# Reshaping a nanobody against a Myxococcus immunity protein

The starting design is a nanobody of 113 residues, set against a largely helical patch on an Immunity protein 30 domain-containing protein from Myxococcus. All structures and outcomes here come from computer prediction, and none has been measured in the laboratory.

Target sequence, possibly a single domain: MELRRELEFYSKLSTPSDVEAFSRVLGRMASSKDRKYIPVMLSYLDDNTEHGDLMKEIIGMSESFGADDYVSTVVDMTGTLQDRAWDWLEIIHYRIFNSDELTTVYKDALAGHAEEAAVRGYLKEFLNGNPEKREHVEFVLAD

Starting binder: DVQLVESGGGLVQPGGSLRLSCAASESFFGFLLKAWYRQGPGEQRELVAVIKSGGKLEYADSVKGRFTISRDNAKNMVYLLMSNLRPEDTAVYYCNRDGKTPWGQGTQVTVSS

Predicted complex (target, then binder):
Amino acid sequence: MELRRELEFYSKLSTPSDVEAFSRVLGRMASSKDRKYIPVMLSYLDDNTEHGDLMKEIIGMSESFGADDYVSTVVDMTGTLQDRAWDWLEIIHYRIFNSDELTTVYKDALAGHAEEAAVRGYLKEFLNGNPEKREHVEFVLAD
Amino acid sequence: DVQLVESGGGLVQPGGSLRLSCAASESFFGFLLKAWYRQGPGEQRELVAVIKSGGKLEYADSVKGRFTISRDNAKNMVYLLMSNLRPEDTAVYYCNRDGKTPWGQGTQVTVSS
């Protein structure tokens, strides 16, 4: 994957030009509409970064894909992102649970998922910090 | 560029109370504001309170039992309720994301009789 290698090459974000190049590669991944890039982009989320604007770009570009592709990838990766990208994962879920459509897609993607127990555990912690989302979270957790 | 705006500081007598508030100029970044720091005269900036993952609250020993951090994600606001204030609480107070840039101008709290 040429785009994946390019993104990795700039991923240390050592200079302003690395940051600009990283952002341009993200844009090309999003423009391709190839859903295989969603997990690639999300894998660079990092709570320890000084480049919060890039994290916002990653999330926004991932959200630009179809709802099924985006939400299923979020469910797939929630277990692995919790420790490294807790803050970004919380934003991702908050924004999903702003939409009844995306919430329904989330519930469908979670049902029978290999990591279902881990994701349910995460959602309970999310609810503790975000009680105003109780209706949406409980809908996902039902059944 | 994101700007952080702290407010609610002022001059207060020992034993008094204040509530500090913080907002970001962009709502996305406001969601990330989970900590309060302070910097007293001639001192380094120190962590005062933080909301950790899972909603766990942690406080500096010097403020435990007197200060309460909270967050309202619907309004993108983070707060610090300070009670039973002491002269040694005199400082500029800052909200922040885990010690990272950007920083706001802060809000001055002065505790003096």

Residues are numbered sequentially along each chain, not by an antibody scheme. In the binder's CDR1 loop, Phe28, Phe31 and Leu32 cover a hydrophobic surface formed by the target's Ile59, Trp88, Ile91 and Tyr94. Beside them, binder Glu26 pairs with target Lys56, and binder Lys34 with target Asp87 and Glu90. CDR2 touches the target's Trp86, CDR3 reaches its Trp88, Asn48 and Glu50, and framework residue Asn73 meets its Tyr94 and Asn130.

Each step makes one change to the template, meaning the best design so far, and is judged against it.

## Step 1: Gly55 to Glu

Gly55, in the binder's CDR2, has no stable contact with the target. What happens when it becomes glutamate?

Prediction: The change is expected to help, and it enters the template. Glu55 rests against the target's Gly129 but also lies near the like-charged Glu90, which binder Phe31 stops touching. The added contact may outweigh the repulsion.

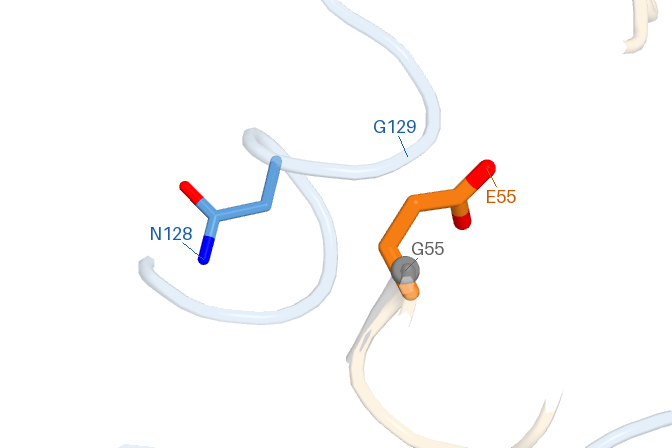
Gly55 to Glu near target Asn128 and Gly129, with the old side chain in gray, the new one in orange and target residues in blue. These views use one predicted model apiece and draw its polar contacts as dashes; the discussion ignores those that don't recur across predictions.

## Step 2: Phe28 to Asp

Phe28 in CDR1 lies against the target's Lys56, Ile59, Trp88 and Ile91. How does aspartate fare there?

Prediction: This design is predicted to bind worse, so Phe28 stays. Asp28 forms a salt bridge with target Arg95 but gives up the ring's contacts. An ion pair probably cannot repay the loss of so much buried hydrophobic surface.

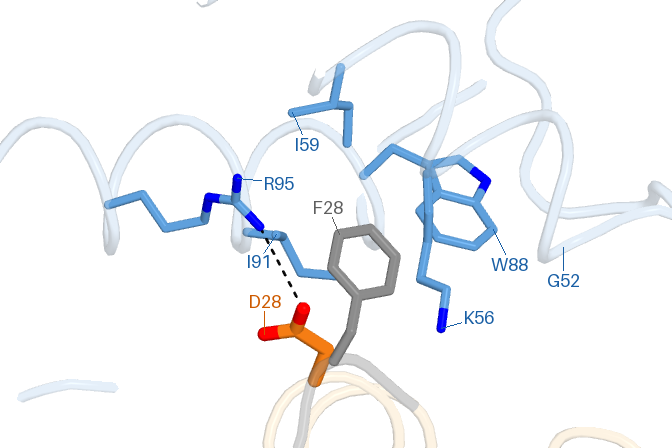
Phe28 to Asp, with target Lys56, Ile59, Trp88, Ile91 and Arg95.

## Step 3: Leu32 to Asn

The binder's Leu32, also in CDR1, sits on target Trp88 and Ile91. What does a polar residue of similar size do?

Prediction: Asparagine is expected to hurt badly and is dropped. The binder no longer has a reliable modelled position, so no new contacts can be described. Burying an amide against these nonpolar side chains is a plausible cause.

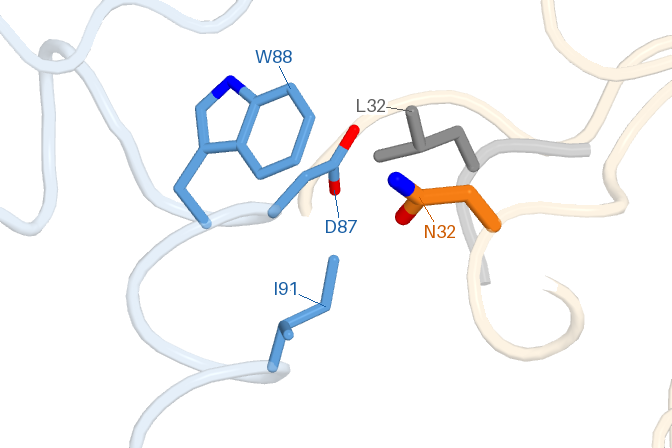
Leu32 to Asn, with target Asp87, Trp88 and Ile91.

## Step 4: Glu26 to Gln

Glu26 in CDR1 makes a salt bridge with the target's Lys56. What if it keeps its shape but loses its charge?

Prediction: The glutamine version is predicted to bind far worse, and the template keeps Glu26. Gln26 still hydrogen-bonds to Lys56, and neighboring CDR1 residues gain contacts. The large loss despite these suggests that the charge itself matters.

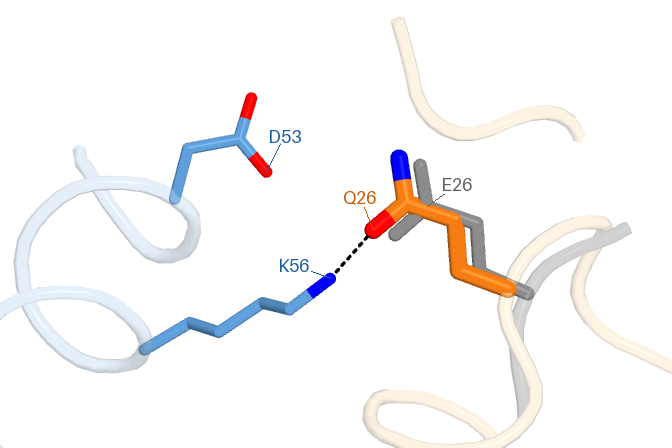
Glu26 to Gln, with target Asp53 and Lys56.

## Step 5: Glu26 to His

How does histidine compare with the binder's Glu26 and its salt bridge to target Lys56?

Prediction: The change is expected to hurt and is not kept. His26 finds no lasting partner, which again points to the value of an acid here. The contacts do not explain why glutamine costs more.

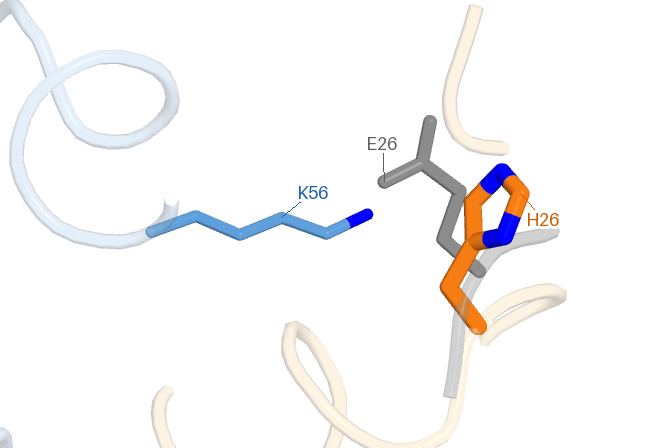
Glu26 to His, with target Lys56.

## Step 6: Phe31 to Met

In the template, Phe31 of CDR1 touches the target's Ile91 and Tyr94. What comes of exchanging the ring for methionine?

Prediction: The design is predicted to bind better and becomes the template. Met31 keeps both contacts and adds target Glu90. Binder Phe29 now meets target Lys56, binder Leu32 meets target Asp87, and binder Lys100 hydrogen-bonds to the target's Asn48 backbone. A flexible chain may let the loop settle more closely.

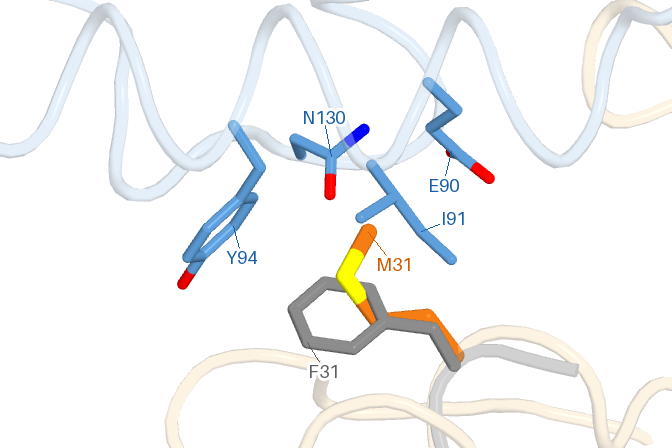
Phe31 to Met, with target Glu90, Ile91, Tyr94 and Asn130.

## Step 7: Lys100 to Asn

Lys100 in CDR3 lies along the target's Asn48, Thr49 and Glu50, with a hydrogen bond to the Asn48 backbone and a salt bridge to Glu50. What is the effect of asparagine?

Prediction: It is expected to hurt, so Lys100 remains. Asn100 only grazes Thr49 and Glu50, although binder Arg97 gains salt bridges to target Asp47 and Asp87. This acidic loop seems to suit lysine's reach and charge.

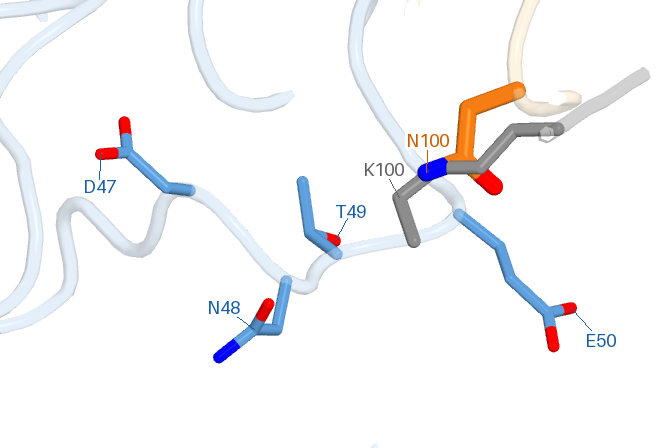
Lys100 to Asn, with target Asp47, Asn48, Thr49 and Glu50.

## Step 8: Ser53 to Asn

Ser53 in CDR2 rests on the target's Trp86. How does a somewhat larger polar residue do?

Prediction: Asparagine is expected to help and is carried forward. Asn53 touches the same Trp86, while two peripheral contacts elsewhere disappear. The amide may cover the ring better, but the contacts alone do not account for the gain.

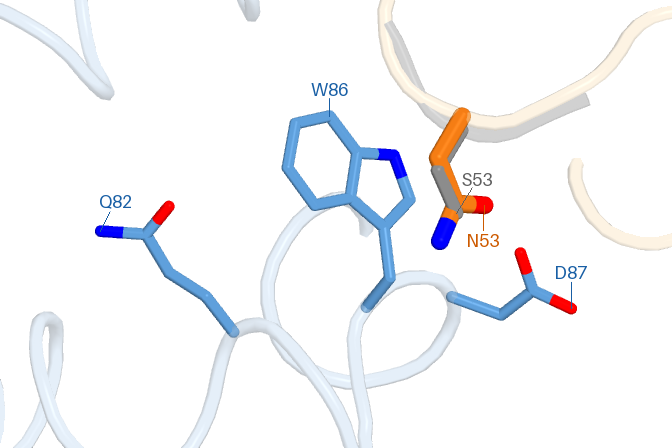
Ser53 to Asn, with target Gln82, Trp86 and Asp87.

## Step 9: Gly54 to Trp

Gly54 in CDR2 only brushes the target's Trp86, Glu125 and Asn128. What happens with tryptophan in its place?

Prediction: The variant is predicted to bind worse and is set aside. Trp54 lies against Trp86 and Glu125, but binder Glu55 loses its contact with Asn128. The added surface may not repay the cost of replacing a flexible glycine.

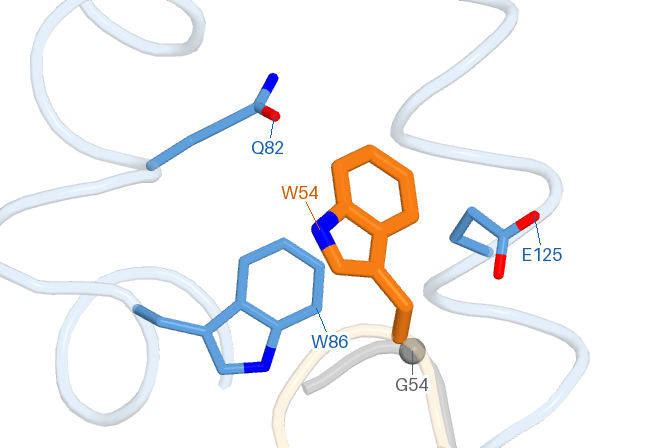
Gly54 to Trp, with target Gln82, Trp86 and Glu125.

## Step 10: Phe29 to Tyr

Phe29 in CDR1 sits against the target's Gly52 and Lys56. What does an added hydroxyl do?

Prediction: Tyrosine is expected to hurt, and Phe29 is retained. Tyr29 holds no consistent contact, and binder Phe28 loses target Arg95. The hydroxyl may be hard to accommodate so close to the helix, displacing the ring.

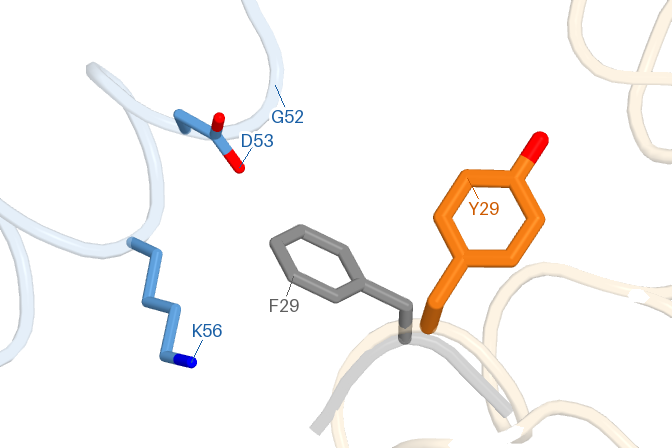
Phe29 to Tyr, with target Gly52, Asp53 and Lys56.

## Step 11: Gly54 to Thr

The binder's Gly54 makes only glancing contact with target Trp86, Glu125 and Asn128. How does threonine fare?

Prediction: Here the design is predicted to bind far worse, so glycine stays. Thr54 merely skims Glu125 and Asn128. Its branch next to the backbone may strain the loop while offering almost nothing to the target.

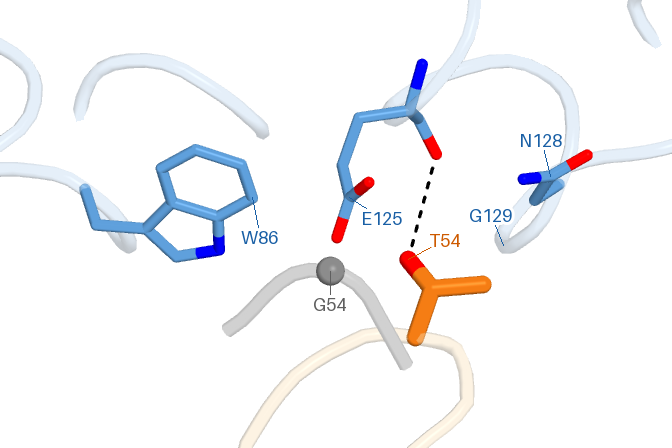
Gly54 to Thr, with target Trp86, Glu125, Asn128 and Gly129.

## Step 12: Gly54 to Arg

What if the binder's Gly54, just within reach of target Trp86, Glu125 and Asn128, becomes a long, positive arginine?

Prediction: Binding is expected to stay about the same, and the template is unchanged. Arg54 lies on Trp86 and Glu125 and hydrogen-bonds to target Gln82. These gains may just balance the loss of glycine.

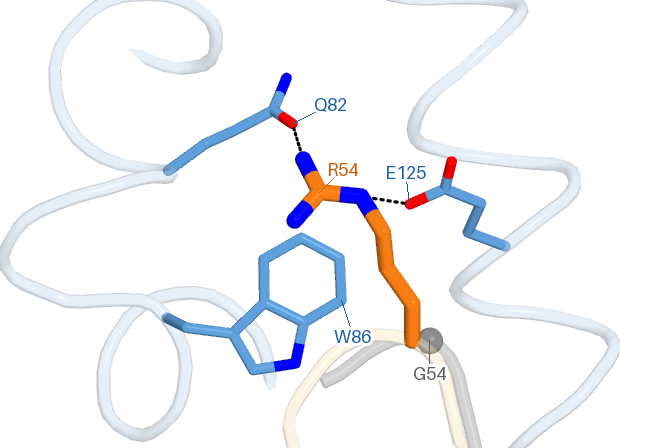
Gly54 to Arg, with target Gln82, Trp86 and Glu125.

## Step 13: Asp98 to Leu

Asp98 in CDR3 has a faint contact with the target's Asn48. What does a hydrophobic leucine do here?

Prediction: Little difference is expected, and Asp98 stays. Leu98 makes no regular contact with the target, so the position probably lies outside the working interface.

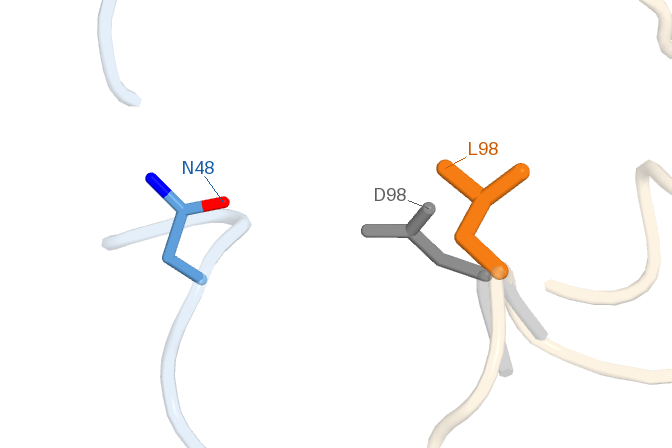
Asp98 to Leu, with target Asn48.

## Step 14: Asp98 to Glu

What happens when the binder's Asp98, which grazes target Asn48, keeps its charge but grows by one carbon?

Prediction: The design is predicted to bind about as well as the template and is not adopted. Glu98 also finds no settled partner, consistent with a tolerant position.

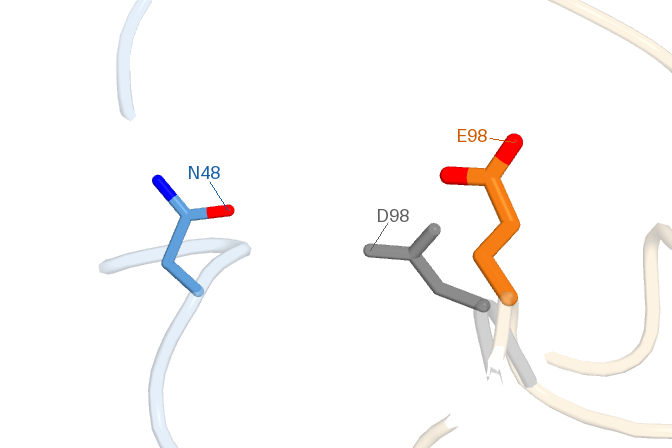
Asp98 to Glu, with target Asn48.

## Step 15: Glu55 to Arg

Glu55 in CDR2 touches the target's Asn128 and Gly129 and lies near its negatively charged Glu90. What follows from reversing the binder's charge?

Prediction: Arginine is expected to hurt a great deal, so Glu55 remains. Arg55 only brushes Asn128, and target Glu90 loses both its contact with binder Met31 and its salt bridge with binder Arg71. Glu55 may help position Arg71, which a second arginine could push away.

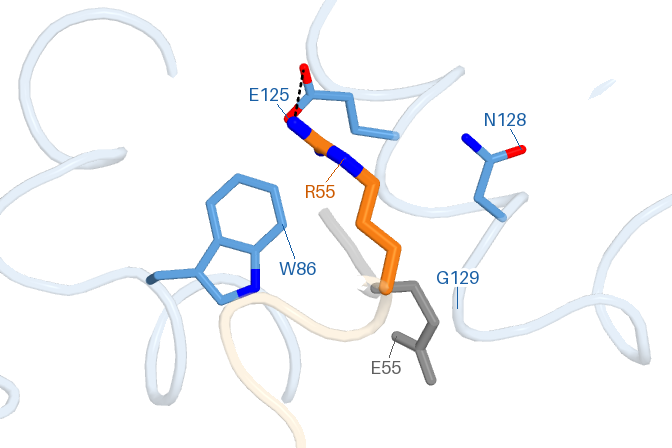
Glu55 to Arg, with target Trp86, Glu125, Asn128 and Gly129.

## Step 16: Met31 to Tyr

Met31 in CDR1 fits against the target's Glu90, Ile91 and Tyr94. How does tyrosine compare?

Prediction: The result is predicted to bind much worse, and Met31 is kept. Tyr31 touches Ile91 and Tyr94 but misses Glu90, as phenylalanine did before step 6. The site seems to prefer a pliable chain to a rigid ring.

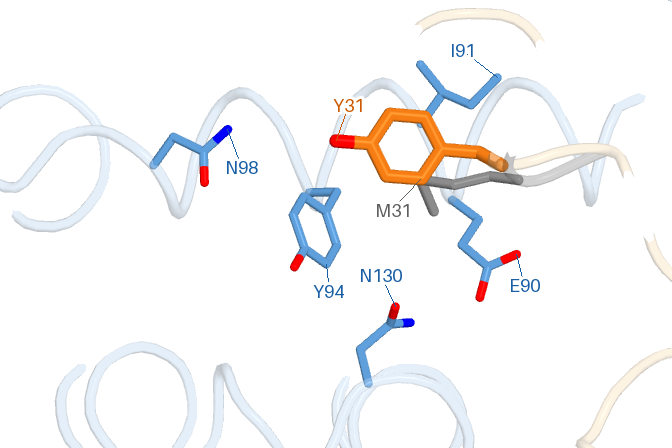
Met31 to Tyr, with target Glu90, Ile91, Tyr94, Asn98 and Asn130.

## Step 17: Gly54 to Met

What does methionine do in place of the binder's Gly54, with its light contacts to target Trp86, Glu125 and Asn128?

Prediction: The change is expected to hurt and is discarded. Met54 lies on Trp86 and Glu125 without a hydrogen bond. As with tryptophan, surface contact alone appears insufficient.

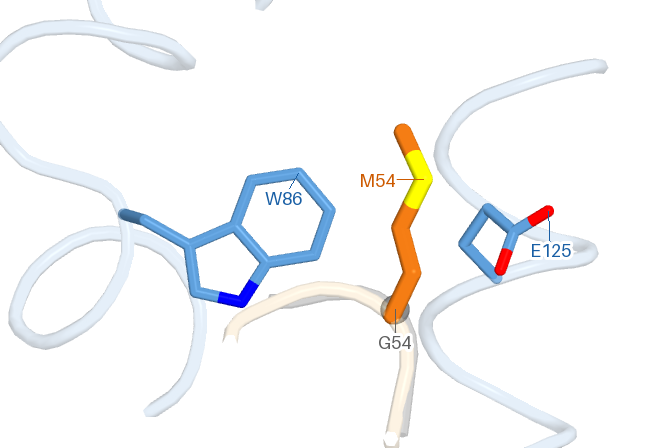
Gly54 to Met, with target Trp86 and Glu125.

## Step 18: Gly54 to His

How does histidine fare at the binder's Gly54, which scarcely reaches target Trp86, Glu125 and Asn128?

Prediction: No real shift in binding is expected, so the template keeps glycine. His54 rests on Trp86 and Glu125 and hydrogen-bonds to the latter. Only the two replacements that make a hydrogen bond draw level with glycine, suggesting that a side chain here needs a polar partner.

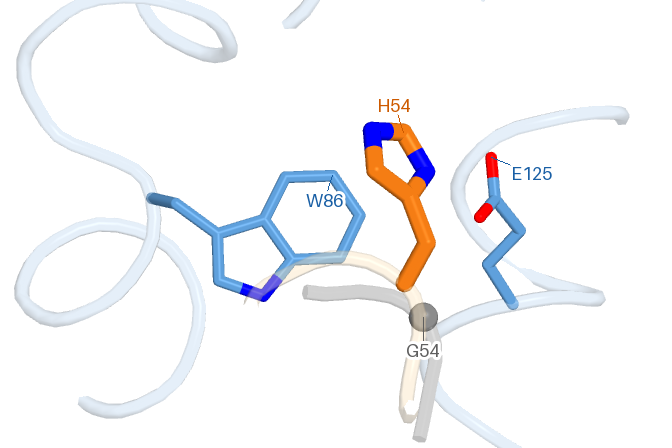
Gly54 to His, with target Trp86 and Glu125.

## The resulting design

The best design carries three changes: Gly55 to Glu, Phe31 to Met and Ser53 to Asn. It is predicted to bind far better than the starting nanobody, and its interface is modelled with confidence.

Final binder: DVQLVESGGGLVQPGGSLRLSCAASESFFGMLLKAWYRQGPGEQRELVAVIKNGEKLEYADSVKGRFTISRDNAKNMVYLLMSNLRPEDTAVYYCNRDGKTPWGQGTQVTVSS

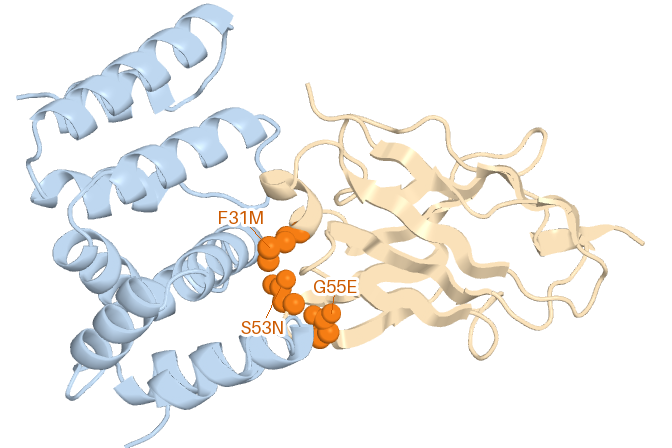
The whole final complex, with the target in pale blue, the binder in pale orange and the changed side chains as orange spheres.

## What this target wants from a binder

The predictions favor a hydrophobic center supplied by CDR1. Binder Phe28 and Leu32 cover target Trp88 and Ile91, Phe29 rests on target Gly52 and Lys56, and a flexible Met31 fits against target Tyr94. Polar replacements at 28 and 32, tyrosine at 29 and aromatic rings at 31 are all disfavored.

Around that center, the predictions favor an acid at binder position 26 for target Lys56, and lysine at 100 for the target loop around Glu50. Binder Lys34 and Arg71 pair with target Glu90, and Asn73 and Ala74 meet target Tyr94, though none of these was varied.

In CDR2, the preferred residues are asparagine at 53, against target Trp86, and glutamate at 55, against target Asn128 and Gly129. Glycine is unbeaten at 54, where arginine and histidine are tolerated, and binder position 98 accepts both alternatives tried. The predictions argue against neutralizing Glu26, placing arginine at 55, or filling position 54 with tryptophan, methionine or especially threonine.